# A nanobody against a Thermoplasmatales acetyltransferase

The starting design was a 113-residue nanobody (VHH) directed at an acetyltransferase, or possibly one domain of it, from unclassified Thermoplasmatales. All structures and outcomes described here were computed rather than measured, and real binding may differ.

Target sequence: MAISIGKKCFIASSATLIGDVMIGDNVAIMDNAVLRGDQNRIIIGDNSNIQDNVTVHTDDDYPTTIGRHVSVGHNAIVHGSIVEDYVIVGMGAITLNGSRIGSGSVIAAGSVVTQNFSVPEKSLVAGIPGAVKRSNDSSLLEYAKLNALAYFNLREGYLQGKYEIIRGSEIEKH

Starting design: QVQLVESGGGLVQPGRSLRLSCAASGYAVSEYASAWYRQAPGKQRELVASIEPGNATGYADSVKGRFTISRDNGKNTVYLQMNSLKPEDTAVYYCNVNYGEYWGQGTQVTVSS

This is the structural model for those sequences.
């Protein structure tokens, strides 16, 4: 099992990639994210971002596929799920084994998409358990495009060394 | 209960500025994504600007460089600073929270000579 990373990715030094992980081009993987492909494959498509403290995991029968231009918000868990292109997984949201998130959809912050639940295209899902609150809403797709572009640009800044980074352990030595 | 109240709209001449405010109650604006949308007569509602809890911002191409979204956590308010206004910016402007889970009632902006 090999880790494959495309061109022009930013991967924070505190992020952890384990096992069978395939990452496309222009991906940002932020601090303390864990992509654990030890039970099945993880695929991350081009121009996607995996934000701080995100956990991506799999199960024996449930690979995780995250498409292109996807934003996975801080502290989210994507576990054995298919996340199609141009999706926002809101901060703190959870997607469980066998779930499928249709293209252009948004999982609102803090929501739980339960096992085997299929979210239609261009849908807003909110709640615990998550329910479709709106469907066929093209403005959600536009929202996802803007969010992915914002992180694409942030990634570029990190690659250029735009931001000072100091680790807590370094401060204590002084 | 979640409430969003927009204000700051009005009639202005082209090239002028307006600042829209979206006062929120029932939640903290620091914790959720906020956005401004607009809808011109006879047109579909369109996303104008967005801001994430971590302050990442996004803008529609038609307003890039002219509009700025911001947030004041102390006043629990989201703003849209609109500079160099054009007749094409005429619309009802709406704010929303958490990717459109809740919406305000809208404020009218009219740009004409």
């Amino acid at each position: 099992m090999a880790i494959s990373i495309g061109k022009k990715c930013f991967i924070a030094s505190s992020a952890t990639l384990i096992g069978d992980v395939m990452i496309g081009d222009n991906v940002a993987i932020m601090d303390n994210a864990v992509l654990r492909g030890d039970q099945n494959r993880i695929i991350i498509g081009d121009n996607s971002n995996i934000q701080d403290n995100v956990t991506v995991h799999t199960d024996d029968d449930y690979p995780t596929t995250i498409g292109r231009h996807v934003s996975v918000g801080h502290n989210a868990i994507v576990h054995g799920s298919i996340v199609e292109d141009y999706v926002i997984v809101g901060m703190g949201a959870i997607t469980l084994n066998g779930s499928r998130i249709g293209s252009g959809s948004v999982i609102a912050a803090g929501s739980v998409v339960t096992q085997n639940f299929s979210v239609p295209e261009k849908s807003l899902v909110a709640g615990i358990p998550g329910a479709v609150k709106r469907s066929n809403d093209s403005s959600l797709l536009e929202y996802a495009k803007l969010n992915a572009l914002a992180y694409f640009n942030l990634r570029e800044g990190y690659l250029q060394g735009k931001y000072e980074i100091i680790r807590g352990s370094e401060i204590e030595k002084h | 209960q979640v409430q969003l109240v927009e204000s700051g709209g009005g009639l202005v001449q082209p090239g002028r500025s307006l600042r829209l405010s979206c006062a929120a109650s029932g939640y903290a604006v620091s914790e959720y994504a906020s956005a401004w949308y607009r809808q011109a007569p006879g047109k579909q509602r369109e996303l104008v600007a967005s801001i994430e809890p971590g302050n990442a911002t996004g803008y529609a191409d038609s307003v890039k460089g002219r509009f700025t979204i911001s947030r004041d956590n102390g006043k629990n308010t989201v703003y849209l600073q609109m500079n160099s206004l054009k007749p094409e910016d005429t619309a009802v402007y709406y704010c929303n929270v958490n990717y459109g889970e809740y919406w305000g009632q809208g404020t009218q902006v009219t740009v004409s000579s």

Residues are numbered sequentially along each chain, without an antibody numbering scheme.

The nanobody initially sat against a helical stretch of the target. Binder A35 in CDR1, S50 in CDR2 and Y99 in CDR3 gathered around target Y143, with Y99 also reaching target I88 and V106. From the binder's framework, L47 lay against target Y143 and L146, and Y37 against target S139. Binder Y32 and P53 met the target loop residues A109 and M91, respectively. Hydrogen bonds joined binder E52 to target N147, binder N98 to the backbone of target A109, and the backbone of binder G100 to target R134.

Each step mutated the incumbent, meaning the best design so far, and was judged against it.

1. A35G/A56L was predicted to impair binding. Binder A35 lost the methyl group that had rested on target Y143, while A56, which had only grazed target A150, became a larger hydrophobic residue. The variant could not be placed reliably, and this step alone did not separate the effects of the two mutations.

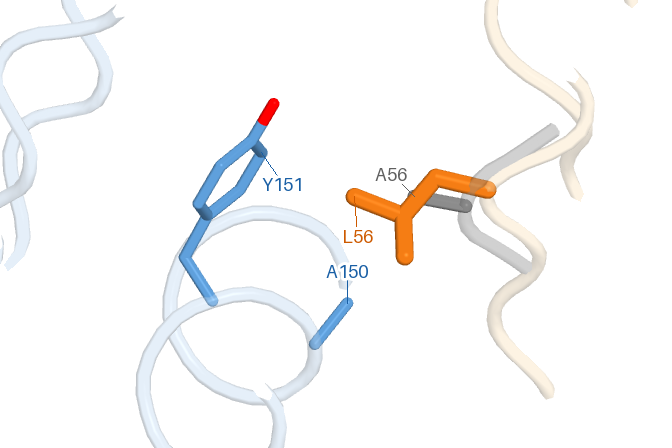
A56L near target A150 and Y151, with the old side chain in gray, the new one in orange and target residues in blue. Throughout, dashed lines are the polar contacts of just the one model drawn; the description keeps to bonds found in a majority of the models.

2. Y59H/Y99T underperformed the starting design in silico. Binder Y59 had been at the margin of target L146, whereas Y99 had lain among target I88, V106 and Y143. Threonine is probably too short to cover that hydrophobic surface, although no dependable structure emerged to show this, and the histidine may have contributed.

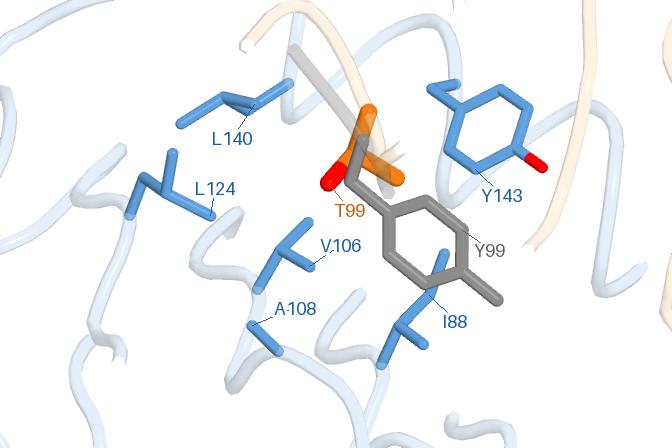
Y99T among target I88, V106, A108, L124, L140 and Y143.

3. P53G/Y99Q was expected to reduce affinity. It removed the binder proline that met target M91 and again took away the aromatic ring at position 99. The model found no convincing arrangement. Both replacements are more flexible and offer less nonpolar surface, so either could have loosened the fit.

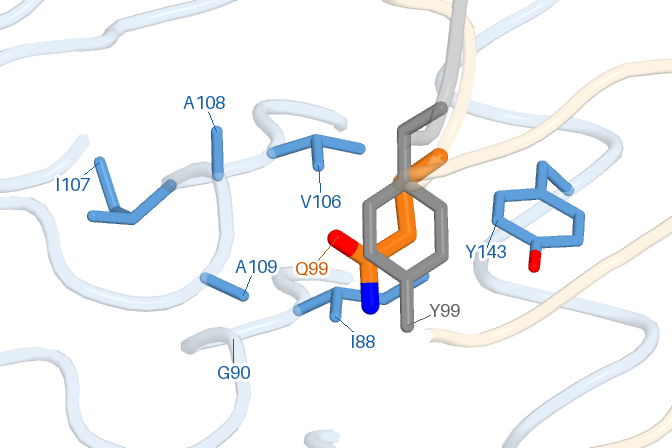
Y99Q with nearby target residues, including I88, V106 and Y143.

4. A35G alone made the design less likely to bind, by the model, and left its position on the target uncertain. In this background, the alanine's contact with target Y143, or its restraint of the backbone, seemed to matter. This mutation could therefore have been enough to account for step 1.

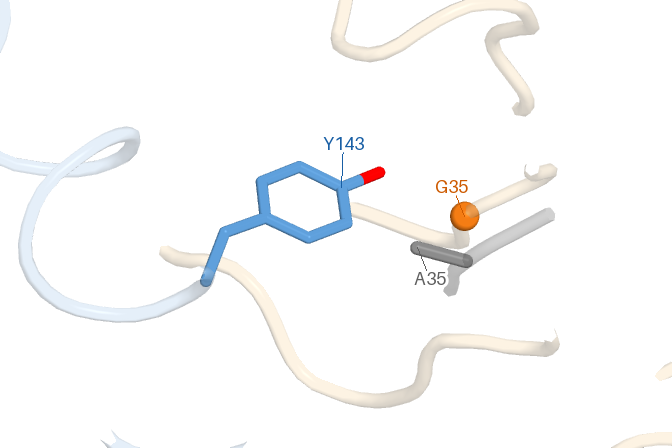
A35G beside target Y143.

5. The S34G/Y59F variant was expected to be a weaker binder. Binder S34 and Y59 had only brushed target Y143 and L146, respectively, and the variant had no well-defined placement. Each mutation removed a hydroxyl group, but such slight contacts did not explain the loss.

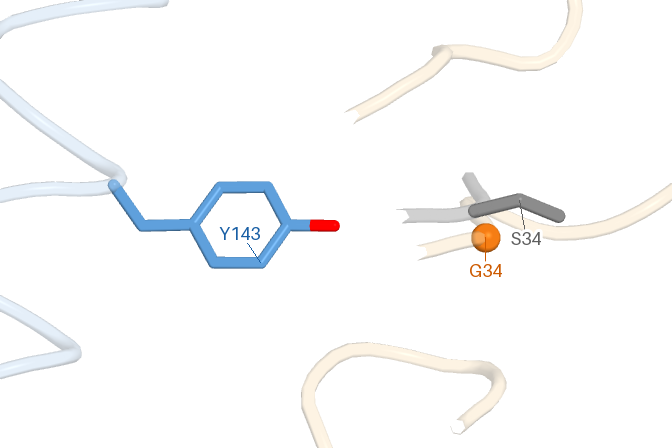
S34G near target Y143.

6. G58E was predicted to impair binding. Binder G58 had made glancing contact with target L146. A glutamate would bring bulk and charge next to that hydrophobic side chain, a plausible penalty, though the modelled complex was too uncertain to confirm it.

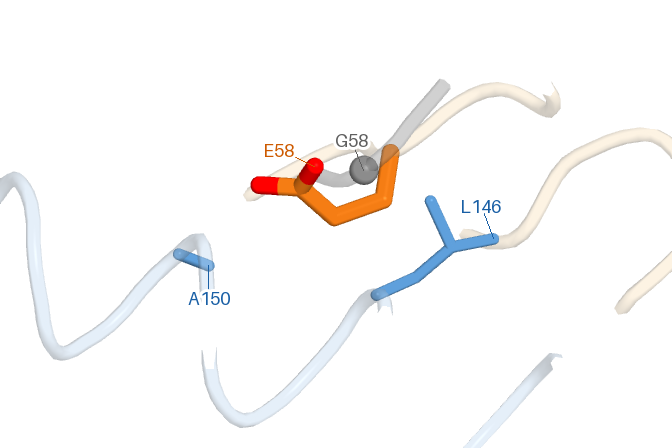
G58E near target L146 and A150.

7. With S50G/G58S, expected affinity fell. Binder position 50 gave up the side chain that had leaned on target Y143, while position 58 acquired one near target L146. No clear binding mode resulted. Lost contact at the first site and crowding at the second were both possible causes.

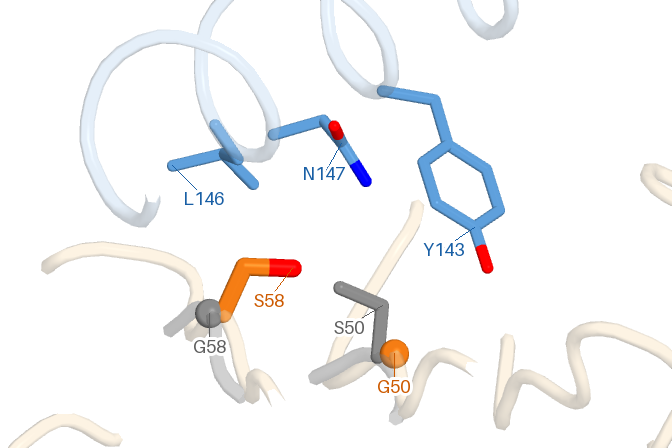
S50G and G58S with target Y143, L146 and N147.

8. A33Q/P53L underperformed in silico, leaving the starting design as the incumbent. Binder A33 had been at the edge of target Y143, and P53 had sat against target M91. The larger side chains may have fitted poorly, or CDR2 may have missed the proline's rigidity; there was no trustworthy structure to decide between these readings.

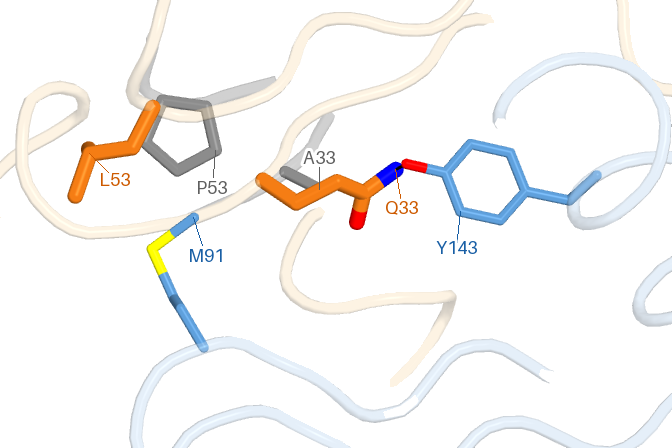
A33Q and P53L with target M91 and Y143.

9. A56L/N98G was predicted to improve binding greatly and became the incumbent. Where alanine had scarcely reached target A150, binder L56 lay against target N147, A150 and Y151, a largely nonpolar patch suited to leucine. The hydrogen bond from binder N98 to target A109 gave way to one between the G98 backbone and target R134.

The rest of the interface shifted too. Binder Y32 moved from target A109 to A108, binder A33 settled against target Y143, and binder N96 formed a hydrogen bond with that tyrosine. Binder Y37 and P53 lost their close contacts with target S139 and M91, respectively. Glycine may have let CDR3 adjust while leucine extended the contact along the helix, but neither mutation was tested alone.

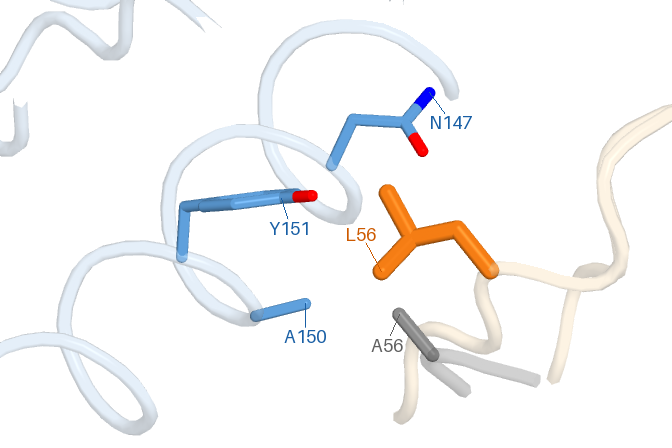
A56L with target N147, A150 and Y151.

10. G58A/G100A was far less likely to bind than the new incumbent, by the model. Binder G58 had lightly touched target L146, as G100 had target R134 and Y143. Adding a methyl group at each site left no reliable complex, suggesting that at least one required the small size or backbone freedom of glycine.

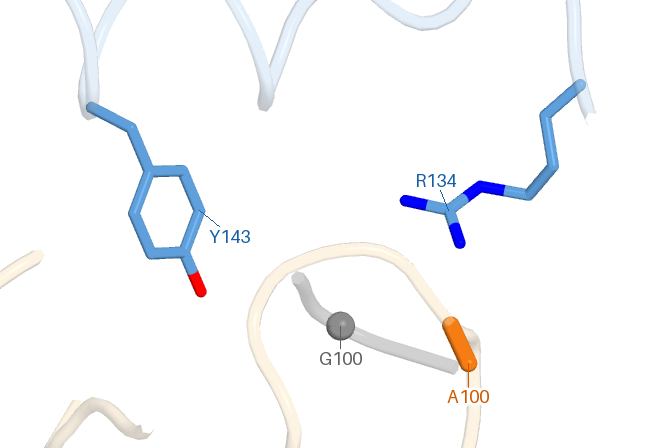
G100A laid onto the earlier design's pose, near target R134 and Y143.

11. G58K was expected to reduce affinity sharply. It put a long, positively charged side chain near target L146, and the model could no longer settle on an orientation. Since glutamate had also lost here, as had serine and alanine in paired mutations, a need for glycine fitted the evidence better than an aversion to one charge.

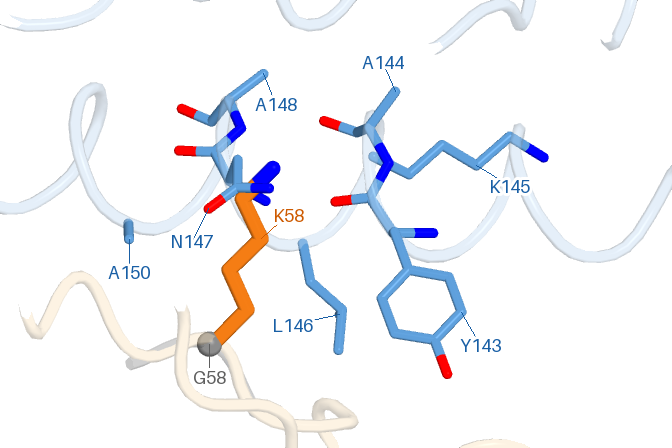
G58K laid onto the earlier design's pose, beside target residues including Y143, L146, N147 and A150.

12. A35G/E52F outperformed the incumbent in silico by a wide margin, and both mutations were carried forward. Binder E52 had touched and hydrogen-bonded to target N147. F52 gave up that bond but spread across target I88, Y143, L146 and N147, plausibly burying more hydrophobic surface. Binder G35 replaced alanine's side-chain contact with a backbone hydrogen bond to target Y143. Elsewhere, binder Y37, N96 and E101 came to rest against target E142, Y143 and R134, respectively, while binder L56 drew away from target N147 and binder Y99 from target L124.

A35G had been unfavorable on its own in step 4. Its effect may have changed in the remodelled interface, or phenylalanine may have outweighed a continuing cost.

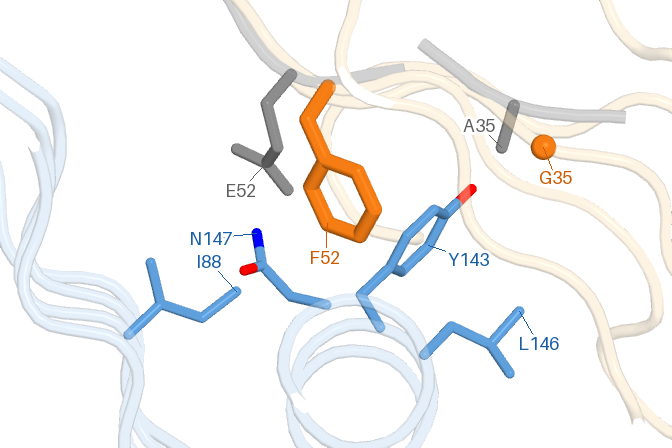
A35G and E52F with target I88, Y143, L146 and N147.

13. N55G was expected to enhance affinity and was retained. Neither asparagine nor glycine at this binder position kept a consistent contact with the target, so contacts did not explain the gain. Glycine may have eased the CDR2 turn between binder F52 and L56.

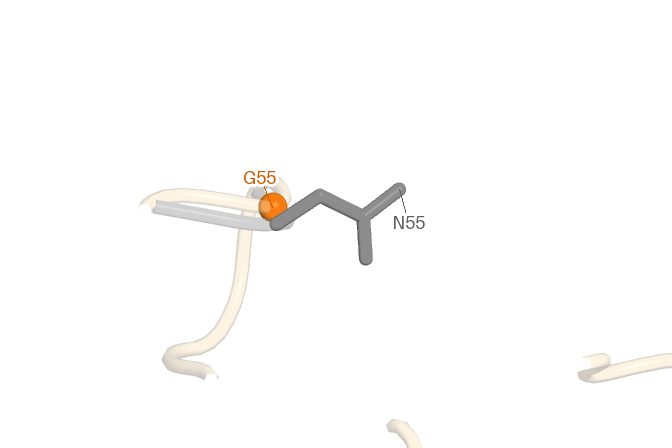
N55G, with no target residue close enough to be drawn.

14. The S50N/P53K variant was expected to be a much weaker binder. Binder S50 had fitted against target Y143, whereas P53 by now only skimmed target M91. Asparagine may have crowded the tyrosine, or lysine may have altered the loop, but the model gave no firm picture of either.

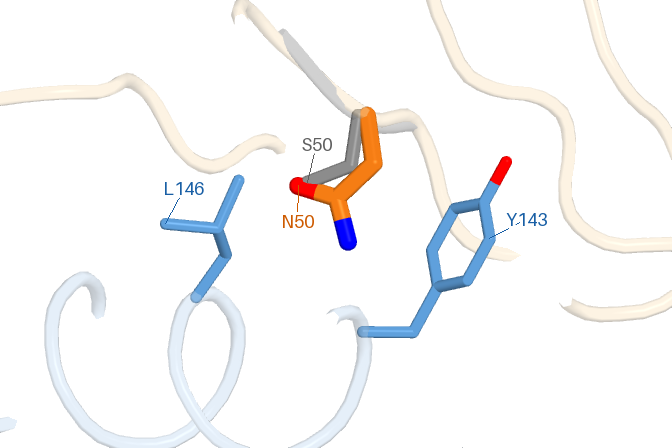
S50N laid onto the earlier design's pose, with target Y143 and L146.

15. F52R/L56R was predicted to impair binding severely. In the incumbent, binder F52 covered target I88, Y143 and N147, and binder L56 covered target A150 and Y151. No credible complex was found with the arginines, probably because this uncharged surface offered little to repay the cost of stripping water from charged groups.

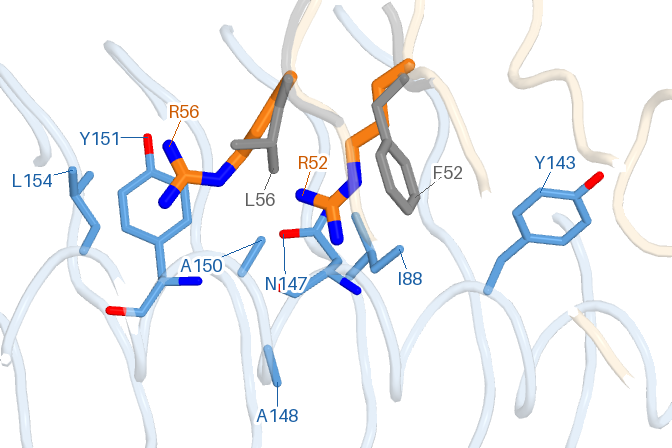
F52R and L56R laid onto the earlier design's pose, with target residues including I88, Y143, N147, A150 and Y151.

16. G98A/G100I left the design much less likely to bind, by the model. The backbone of binder G98 had hydrogen-bonded to target R134, and binder G100 had lain loosely beside target R134, D137, S139 and Y143. The variant's placement was unresolved. Added side chains may have obstructed the approach of CDR3 or changed its shape, a reading also consistent with step 10.

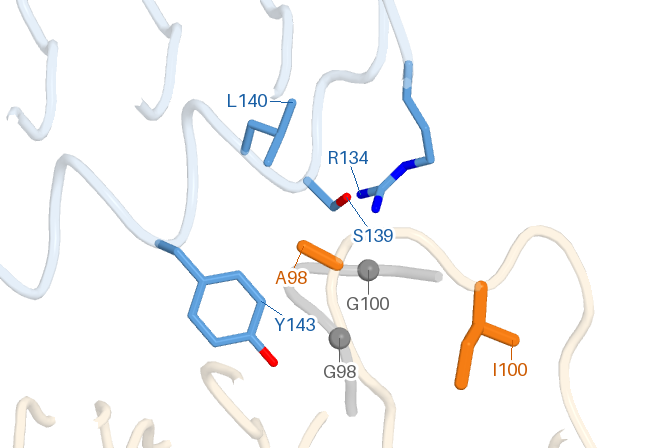
G98A and G100I laid onto the earlier design's pose, with target R134, S139, L140 and Y143.

17. S34N/P53I underperformed heavily in silico and was not kept. Binder N34, like the serine, only grazed target Y143, and binder I53 made closer contact with target M91 than proline had. However, the hydrogen bond between binder Y37 and target E142 disappeared. That loss may have contributed, though the contacts did not fully explain so large a decline.

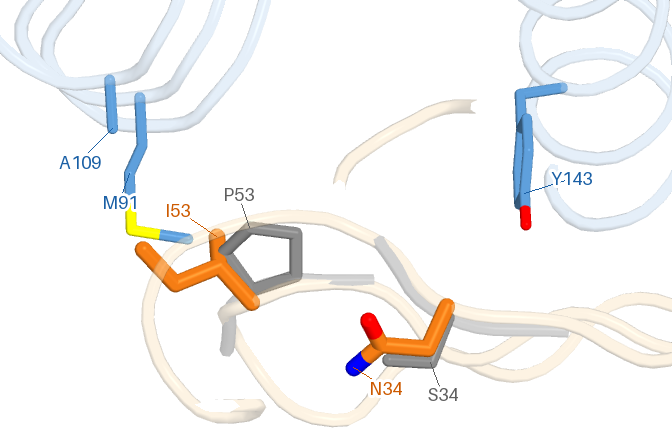
S34N and P53I with target M91, A109 and Y143.

The best design was the incumbent from step 13. It carried A35G/E52F/N55G/A56L/N98G, had a confidently modelled interface, and was expected to be a far stronger binder than the starting design.

Final design: QVQLVESGGGLVQPGRSLRLSCAASGYAVSEYASGWYRQAPGKQRELVASIFPGGLTGYADSVKGRFTISRDNGKNTVYLQMNSLKPEDTAVYYCNVGYGEYWGQGTQVTVSS

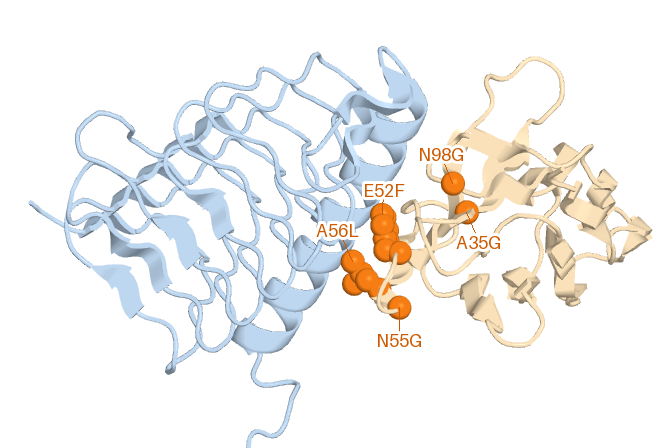
The whole final complex, with the target in pale blue, the binder in pale orange and side chains that differ from the start as orange spheres.

The predictions favored a binder that enclosed target Y143. Small binder residues A33 and S50 and the larger L47, F52 and Y99 surrounded it, while N96 and the G35 backbone supplied hydrogen bonds. The neighboring surface appeared to suit aromatic or aliphatic side chains: binder F52 at target I88 and N147, L56 at target A150 and Y151, L47 at target L146, Y99 at target V106 and L140, and Y32 at target A108 and L124.

The target's charged residues had polar partners. Target R134 formed hydrogen bonds with the backbones of binder G98 and Y99 and a salt bridge with binder E101, while target E142 hydrogen-bonded to binder Y37.

Single mutations supported glycine at binder positions 55 and 58. Its apparent value at 98 and 100 rested on paired mutations, and at 35 it was carried forward only alongside F52. The predictions disfavored every replacement tried for binder G58 or P53, along with arginines at 52 and 56, smaller polar residues at 99, and glycine or asparagine at 34 or 50, although most of these were tested only in pairs. Overall, they favored hydrophobic cover along the target helix, small residues close to its Y143, and a glycine-rich CDR3 that presented its backbone to target R134.